User: My target is an SCP2 sterol-binding domain-containing protein from Peribacillus, possibly just one domain of it.

Target sequence: MEGLQIGVITELNELAEKINDNPEHIQNEKNRVYQFNIDEIGPVQLLIKDGQVEVVKGTPQDPEVTLKLSEGKLSKLLKDNLNTAMPS

Starting minibinder, 93 residues: MSEEEFENFGENDIEIIIKGAKVKKKSMKNVLLAYEKDGSVRIFIKSKSKALQAAALFKIFHYSGAGYRYFKNKIEKDPEIKKYFEELLKLVQ

Predicted complex (target, then binder):
């Protein structure tokens, strides 16, 4: 479902790419699973494993932490706050 | 608090569910805690404050050094966000 990556999923993928482009940001991370229960889309996970971040739909792993909120809220929070952290 | 402690979860509300969280305080203004049947802690934030909502998002990434790096400058530059983030740290680790 390629078209389902518009909006907040795109922003999550951009965050993952920025982290993966800067290995020093993830150098000491253990494998972890963060889940976003996005009301309009359903569950999406950020998977930290083997020094990399991946965004996946669904719940393939057991999450340690889950955030539930609307798509619009998550998108605005990411846009408002990631902008200042991305110097490149 | 168990079955109906949160009767009204709106689309603008934020909820955090954390397995194995260490709760240090019972409550915080506009933030309620509940324990789920599986031992998880549910943190329910009912606030239109963008600063508290941002602090809640940052708290998720506080458990990850990589994610936290992307938000720490915002926390340092915004005293309202910093205040709420520190309050959340006092509430749960």

Where does the binder sit?

Reply: Its first strand pairs with the target's strand edge from E64 to K68. Its second and third helices cover a largely hydrophobic surface that includes target I19, Y34, F36 and L77. All structures and binding outcomes here are computed predictions, with no experimental measurement behind them.

User: Take that as the baseline, changing it only when a mutant improves on it. Binder E15 and K19 form backbone hydrogen bonds with target K68 and E64. How would binding shift with E15A and K19H?

Reply: It is predicted to stay about level, so the baseline stands. Both backbone bonds persist, and binder H19 adds a hydrogen bond to target T66. Strand pairing uses the main chain, which probably explains the tolerance.

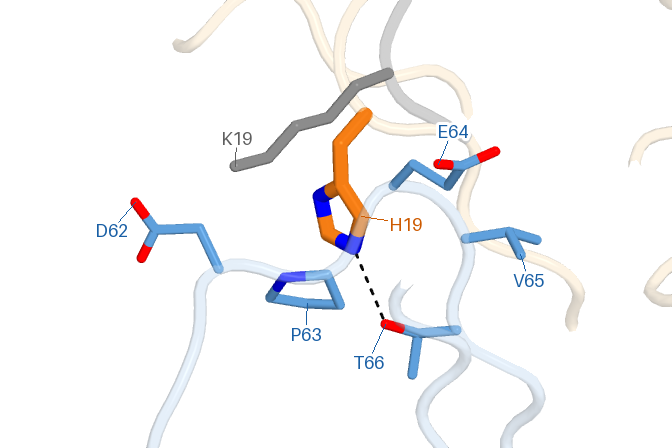
K19H beside target D62 to T66, with the old side chain gray, the new one orange and target residues blue. Dashes in these pictures mark polar contacts in a single prediction; the description keeps to bonds found in a majority of the models.

User: Binder Y63 touches target Y34, while binder Y70 lies against target L15, I19 and M86 and hydrogen-bonds to H25. I need to at least match the baseline. Does Y63L with Y70R clear that bar?

Reply: No, it is predicted to fall far short, and no reliable binding pose emerges. Putting a charge among hydrophobic residues may be costly, though either replacement could be responsible.

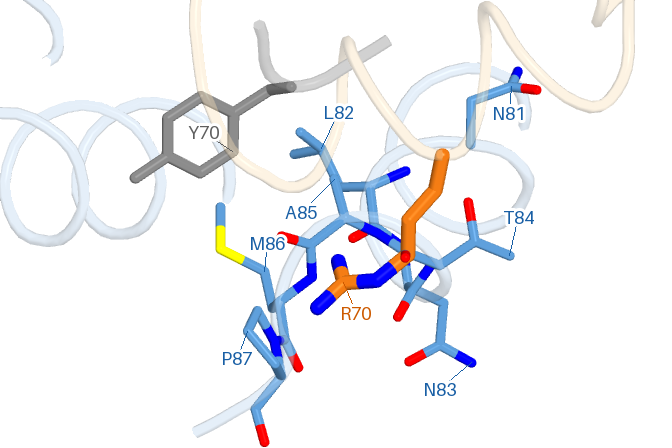
Y70R, laid onto the baseline pose, near target N81 to P87.

User: Binder E15 pairs with target K68, and binder I60 rests on target Y34, V65 and L67. Is E15I with I60R likely to gain or lose affinity?

Reply: It is expected to lose a great deal. The binder cannot be placed with confidence, plausibly because arginine's charge is poorly suited to that nonpolar patch.

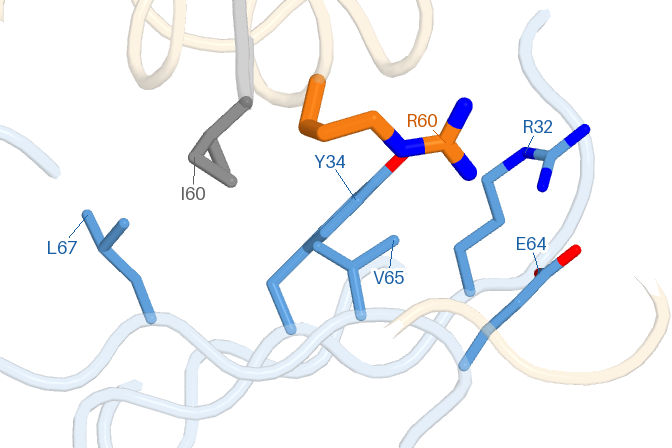
I60R among target R32, Y34, V65 and L67.

User: Binder S64 hydrogen-bonds to target E29 and touches Y34, while binder G67 has no steady contact. How do S64N and G67I change affinity?

Reply: They raise predicted affinity, and this mutant becomes the baseline. Binder N64 has no persistent contact, but I67 nestles against target I19, Y34 and I48. Isoleucine probably fills hydrophobic space that glycine leaves empty, although neither replacement is tested alone.

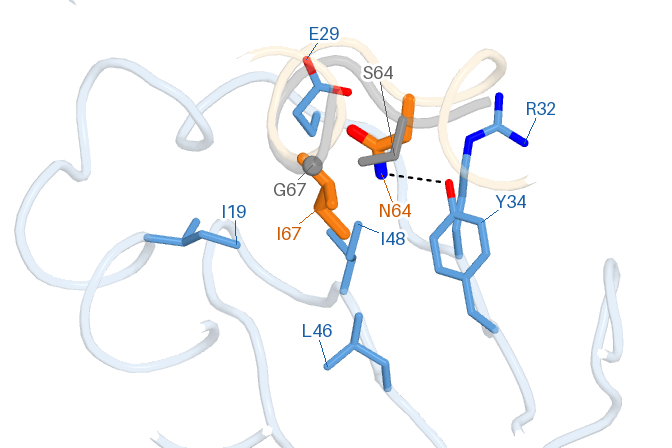
S64N and G67I with target I19, E29, Y34 and I48.

User: Binder F9 leans on target K68, and binder I16 on target L67. How would F9R and I16V change the interaction?

Reply: The modelled strength hardly changes, so neither is kept. Binder R9 loses steady contact and V16 only grazes the target strand, suggesting that the original contacts contribute little.

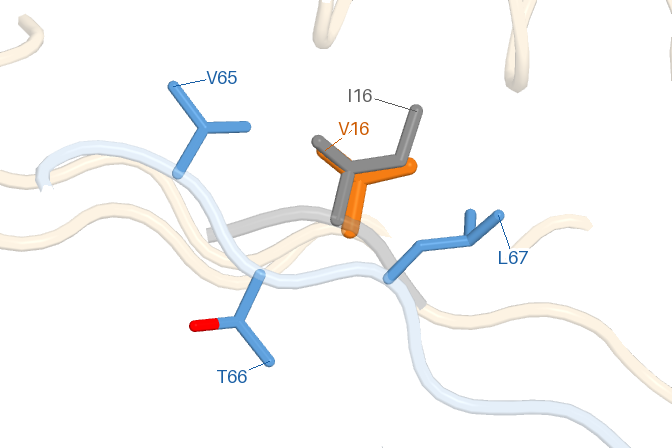
I16V opposite target V65, T66 and L67.

User: Binder I17 pairs with target T66, and binder Y70 sits against target L15, I19 and L82. Sort I17Y with Y70V: stronger, weaker or no change?

Reply: Much weaker, by prediction, with no dependable pose. Valine may be too short to cover tyrosine's patch, though the strand replacement could also matter.

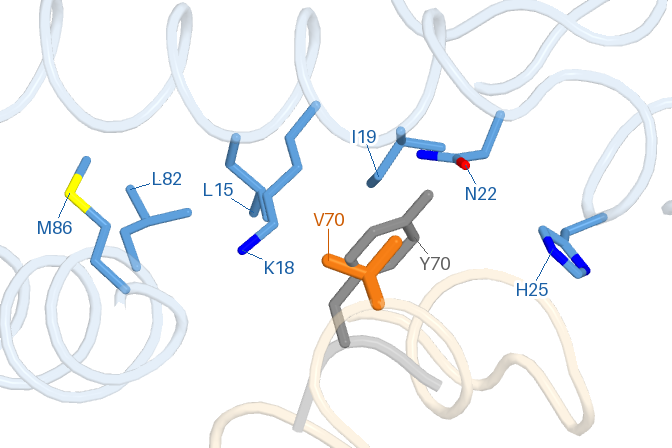
Y70V near target L15, I19, H25 and L82.

User: Binder loop residues Y63 and N64 now lack steady contacts. How would binding shift with Y63F and N64S?

Reply: No real shift is predicted, and the baseline stays. Binder F63 reaches target R32 and V65, and binder S64 regains target E29 and Y34. Since serine returns without apparent cost, G67I looks like the source of the earlier gain.

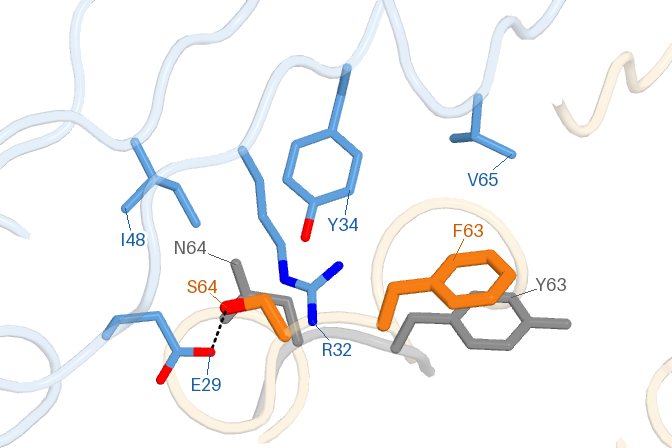
Y63F and N64S with target E29, R32, Y34 and V65.

User: Binder I60 touches target F36, V65 and L67, while binder L89, in the fourth helix, has no stable contact. Is the I60F and L89K mutant at least as good as the baseline?

Reply: Yes, it is predicted to surpass it, and both replacements carry forward. Binder F60 keeps those neighbours and adds target Y34, Q35 and T66. The broad ring probably covers the sheet more fully, though a contribution from L89K cannot be excluded.

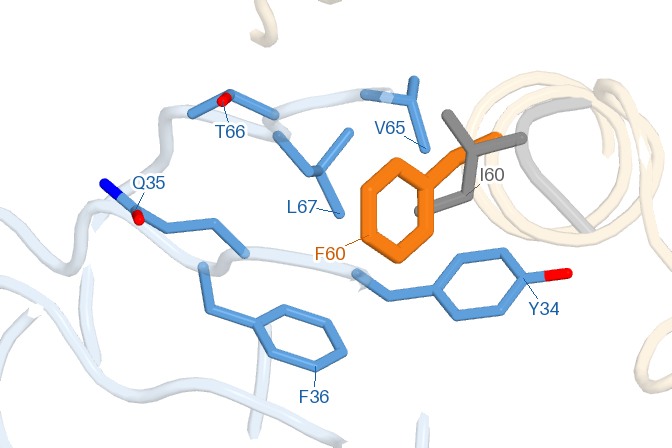
I60F over target Y34 to F36 and V65 to L67.

User: Binder I17 pairs with and rests against target T66, and binder A54 just brushes target L77 and N81. Should I17T with A54K gain or lose affinity?

Reply: Likely neither: predicted affinity holds, as does the baseline. Binder T17 keeps the backbone bond, and K54 forms a salt bridge with target D80. Such pairs often yield little when water competes for the charges.

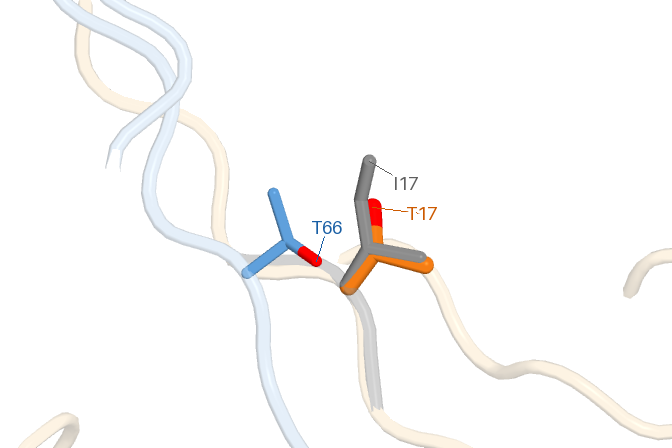
I17T beside target T66.

User: Binder A34, in the second strand, has no steady target contact. How does A34W change affinity when combined with I17T, again opposite target T66?

Reply: It leaves computed affinity about unchanged, so neither is adopted. Binder W34 finds no lasting contact, and T17 again keeps the backbone bond while losing the packing, which therefore seems dispensable.

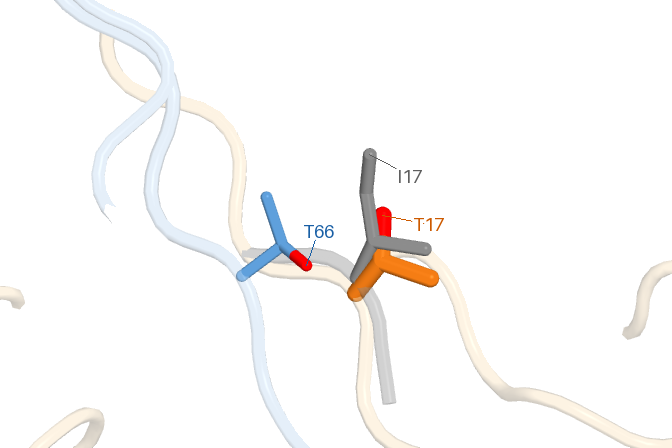
I17T and its target neighbour T66.

User: Binder A54 skims target L77 and N81, and binder G65 skims target E29 and Y34. How would A54K and G65L change the interaction?

Reply: They are predicted to weaken it. The salt bridge to target D80 returns, but binder L65 scarcely reaches the target and binder I67 loses target Y34. Because A54K is tolerated alongside I17T, the likelier cause is that the loop needs glycine's flexibility.

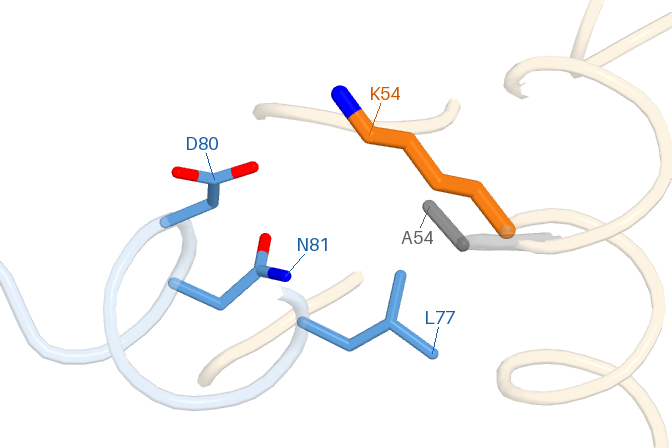
A54K near target L77, D80 and N81.

User: Binder F60 spans target Y34 to F36 and V65 to L67, and binder I67 touches target Y34 and I48. Does F60L with I67P count as stronger, weaker or unchanged?

Reply: Far weaker in the prediction. Binder L60 loses target Q35, and binder P67 trades target Y34 for I19. Proline may strain the third helix, while leucine offers less surface than the ring.

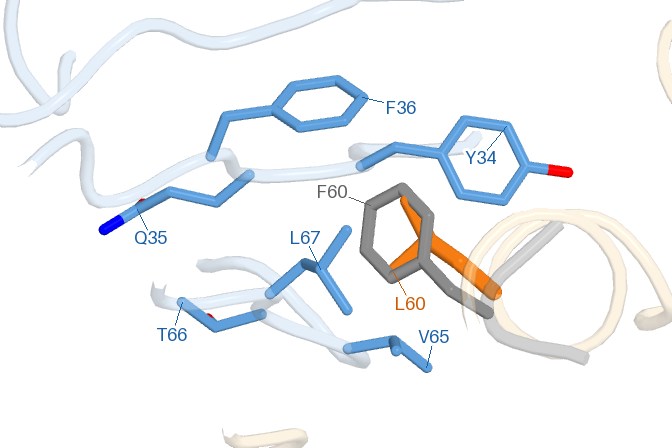
F60L over target Y34 to F36 and V65 to L67.

User: Binder I14 contacts target L67 and L69, next to the sheet patch under binder F60. How would binding shift with I14Q and F60V?

Reply: It is expected to weaken sharply, and the pose becomes uncertain. Making one hydrophobic residue polar and shrinking another probably removes too much packing around target L67.

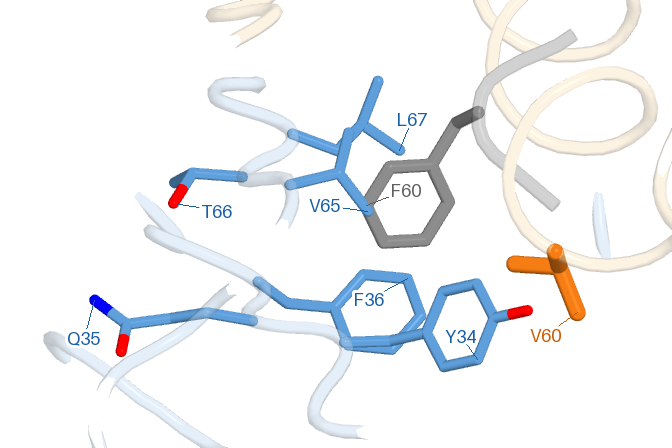
F60V, laid onto the baseline pose, with target Y34, F36, V65 and L67.

User: Binder I17 lies along target T66. Binder Y70 now touches target I19, H25 and M86 and hydrogen-bonds to the backbone of target N22 and H25. Does I17N with Y70Q at least match the baseline?

Reply: No, its predicted binding falls short. Binder N17 keeps the strand pairing, while Q70 touches target L15, K18 and I19 without tyrosine's hydrogen bonds. Their loss may matter, as may asparagine's low preference for strands.

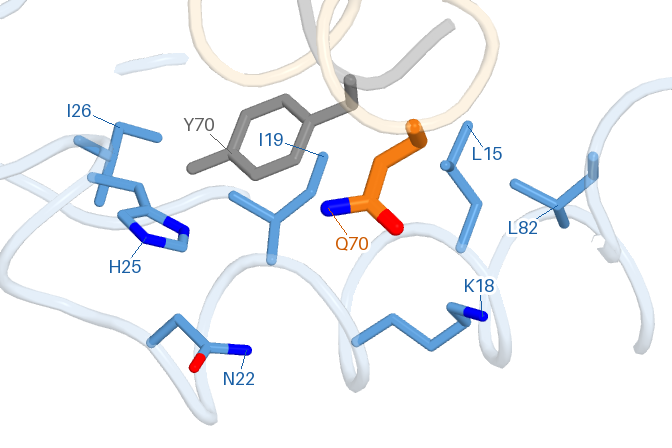
Y70Q among target L15, K18, I19, N22 and H25.

User: Binder E15 pairs with target K68, and binder Y70 has those same contacts. Is E15Y with Y70L likely to gain or lose affinity?

Reply: A large loss is predicted. Binder Y15 adds packing against target K68, and binder L70 touches target I19, L82 and M86. Leucine has no hydroxyl for hydrogen bonding, so hydrophobic contact alone may be insufficient here.

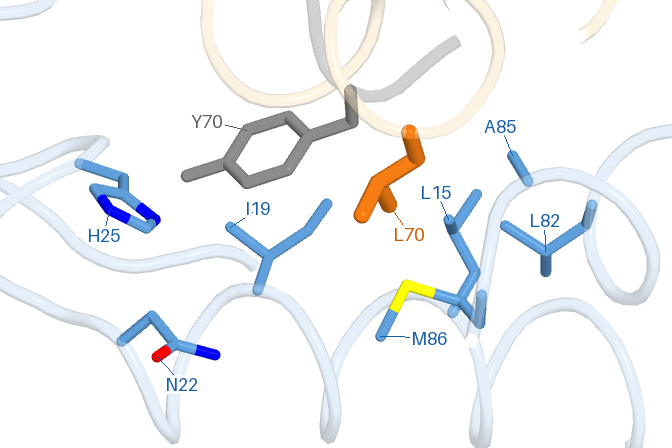
Y70L near target I19, N22, H25, L82 and M86.

User: Binder A54 lightly touches target L77 and N81, and binder R69 rests on target H25. How do A54I and R69F change affinity?

Reply: They greatly lower modelled affinity. Binder I54 still only grazes target L77, and binder F69 still meets target H25. Elsewhere, binder N12 loses its hydrogen bond to target K73 and binder F60 loses target Y34, but the contacts do not clearly explain so large a drop.

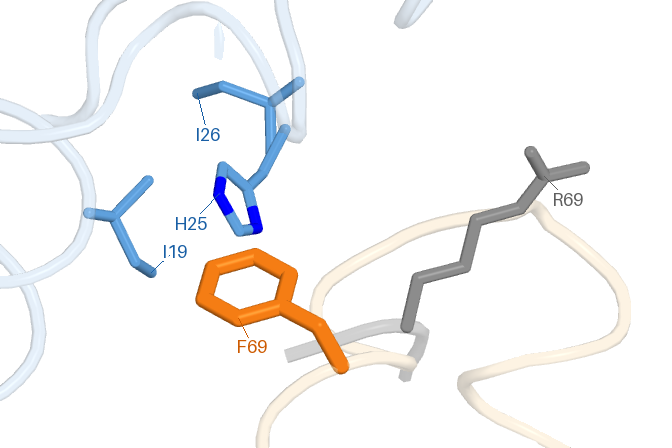
R69F beside target I19, H25 and I26.

User: Binder F60 covers the target sheet, and binder Y70 bonds to target N22 and H25. How would F60L and Y70R change the interaction?

Reply: They are expected to weaken it severely. Binder L60 misses target Q35, F36 and T66, while binder R70 lies against target L15, K18, I19 and M86 without those bonds. Losing either aromatic ring could contribute.

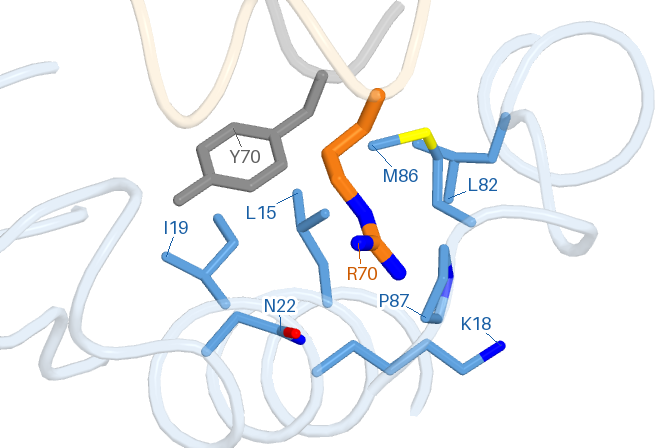
Y70R among target L15, K18, I19 and M86.

User: Binder K74 touches target N81, and binder F60 spans the same sheet patch. Sort F60I with K74H: stronger, weaker or no change?

Reply: Weaker, by prediction. Binder H74 retains target N81, but binder I60 reaches only target F36, V65 and L67. With L89K still present, this supports phenylalanine as the source of the earlier gain, although K74H clouds the comparison.

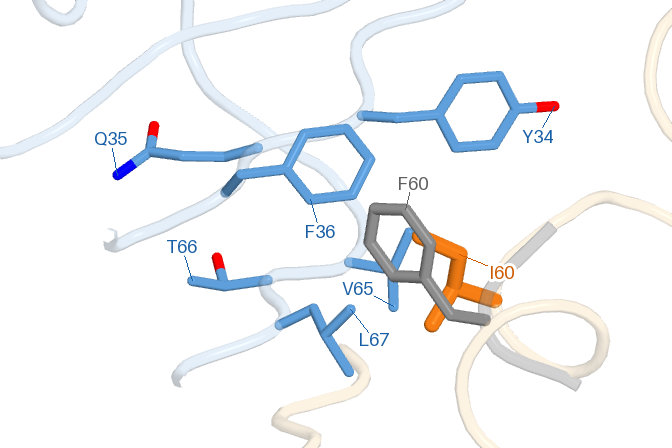
F60I over target Y34 to F36 and V65 to L67.

User: Which design is best overall?

Reply: The baseline carrying I60F, S64N, G67I and L89K. It is predicted to bind far better than the start, with a confidently modelled interface.

Final sequence: MSEEEFENFGENDIEIIIKGAKVKKKSMKNVLLAYEKDGSVRIFIKSKSKALQAAALFKFFHYNGAIYRYFKNKIEKDPEIKKYFEELKKLVQ

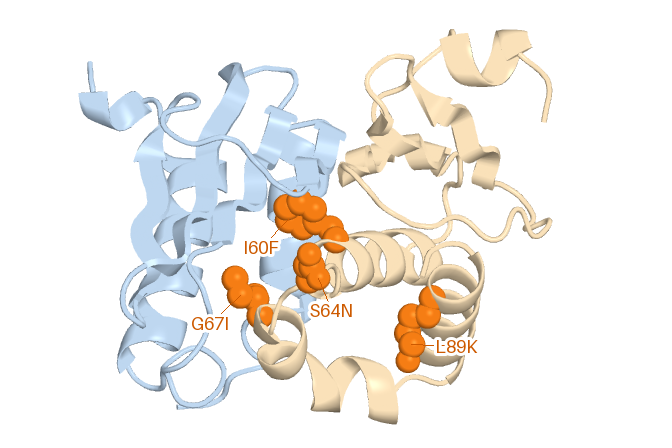
The final complex, with the target pale blue, the binder pale orange and the side chains of I60F, S64N, G67I and L89K as orange spheres.

User: What does this target want from a binder?

Reply: The predictions favor a paired strand beside closely fitted hydrophobic side chains, though replacements come in pairs, so individual roles are inferred. On the binder, they favor phenylalanine at 60 across the target sheet and isoleucine at 67 against target Y34 and I48. They also favor tyrosine at 70, which combines packing on target I19 and M86 with hydrogen bonds to the target backbone.

Binder positions 15, 17 and 19 work mainly through the main chain and tolerate some variety, while a salt bridge from 54 brings no evident benefit. The predictions lean toward keeping binder I14, G65 and R69. They argue against smaller or charged residues at 60 and 70, proline at 67, and combining A54I with R69F.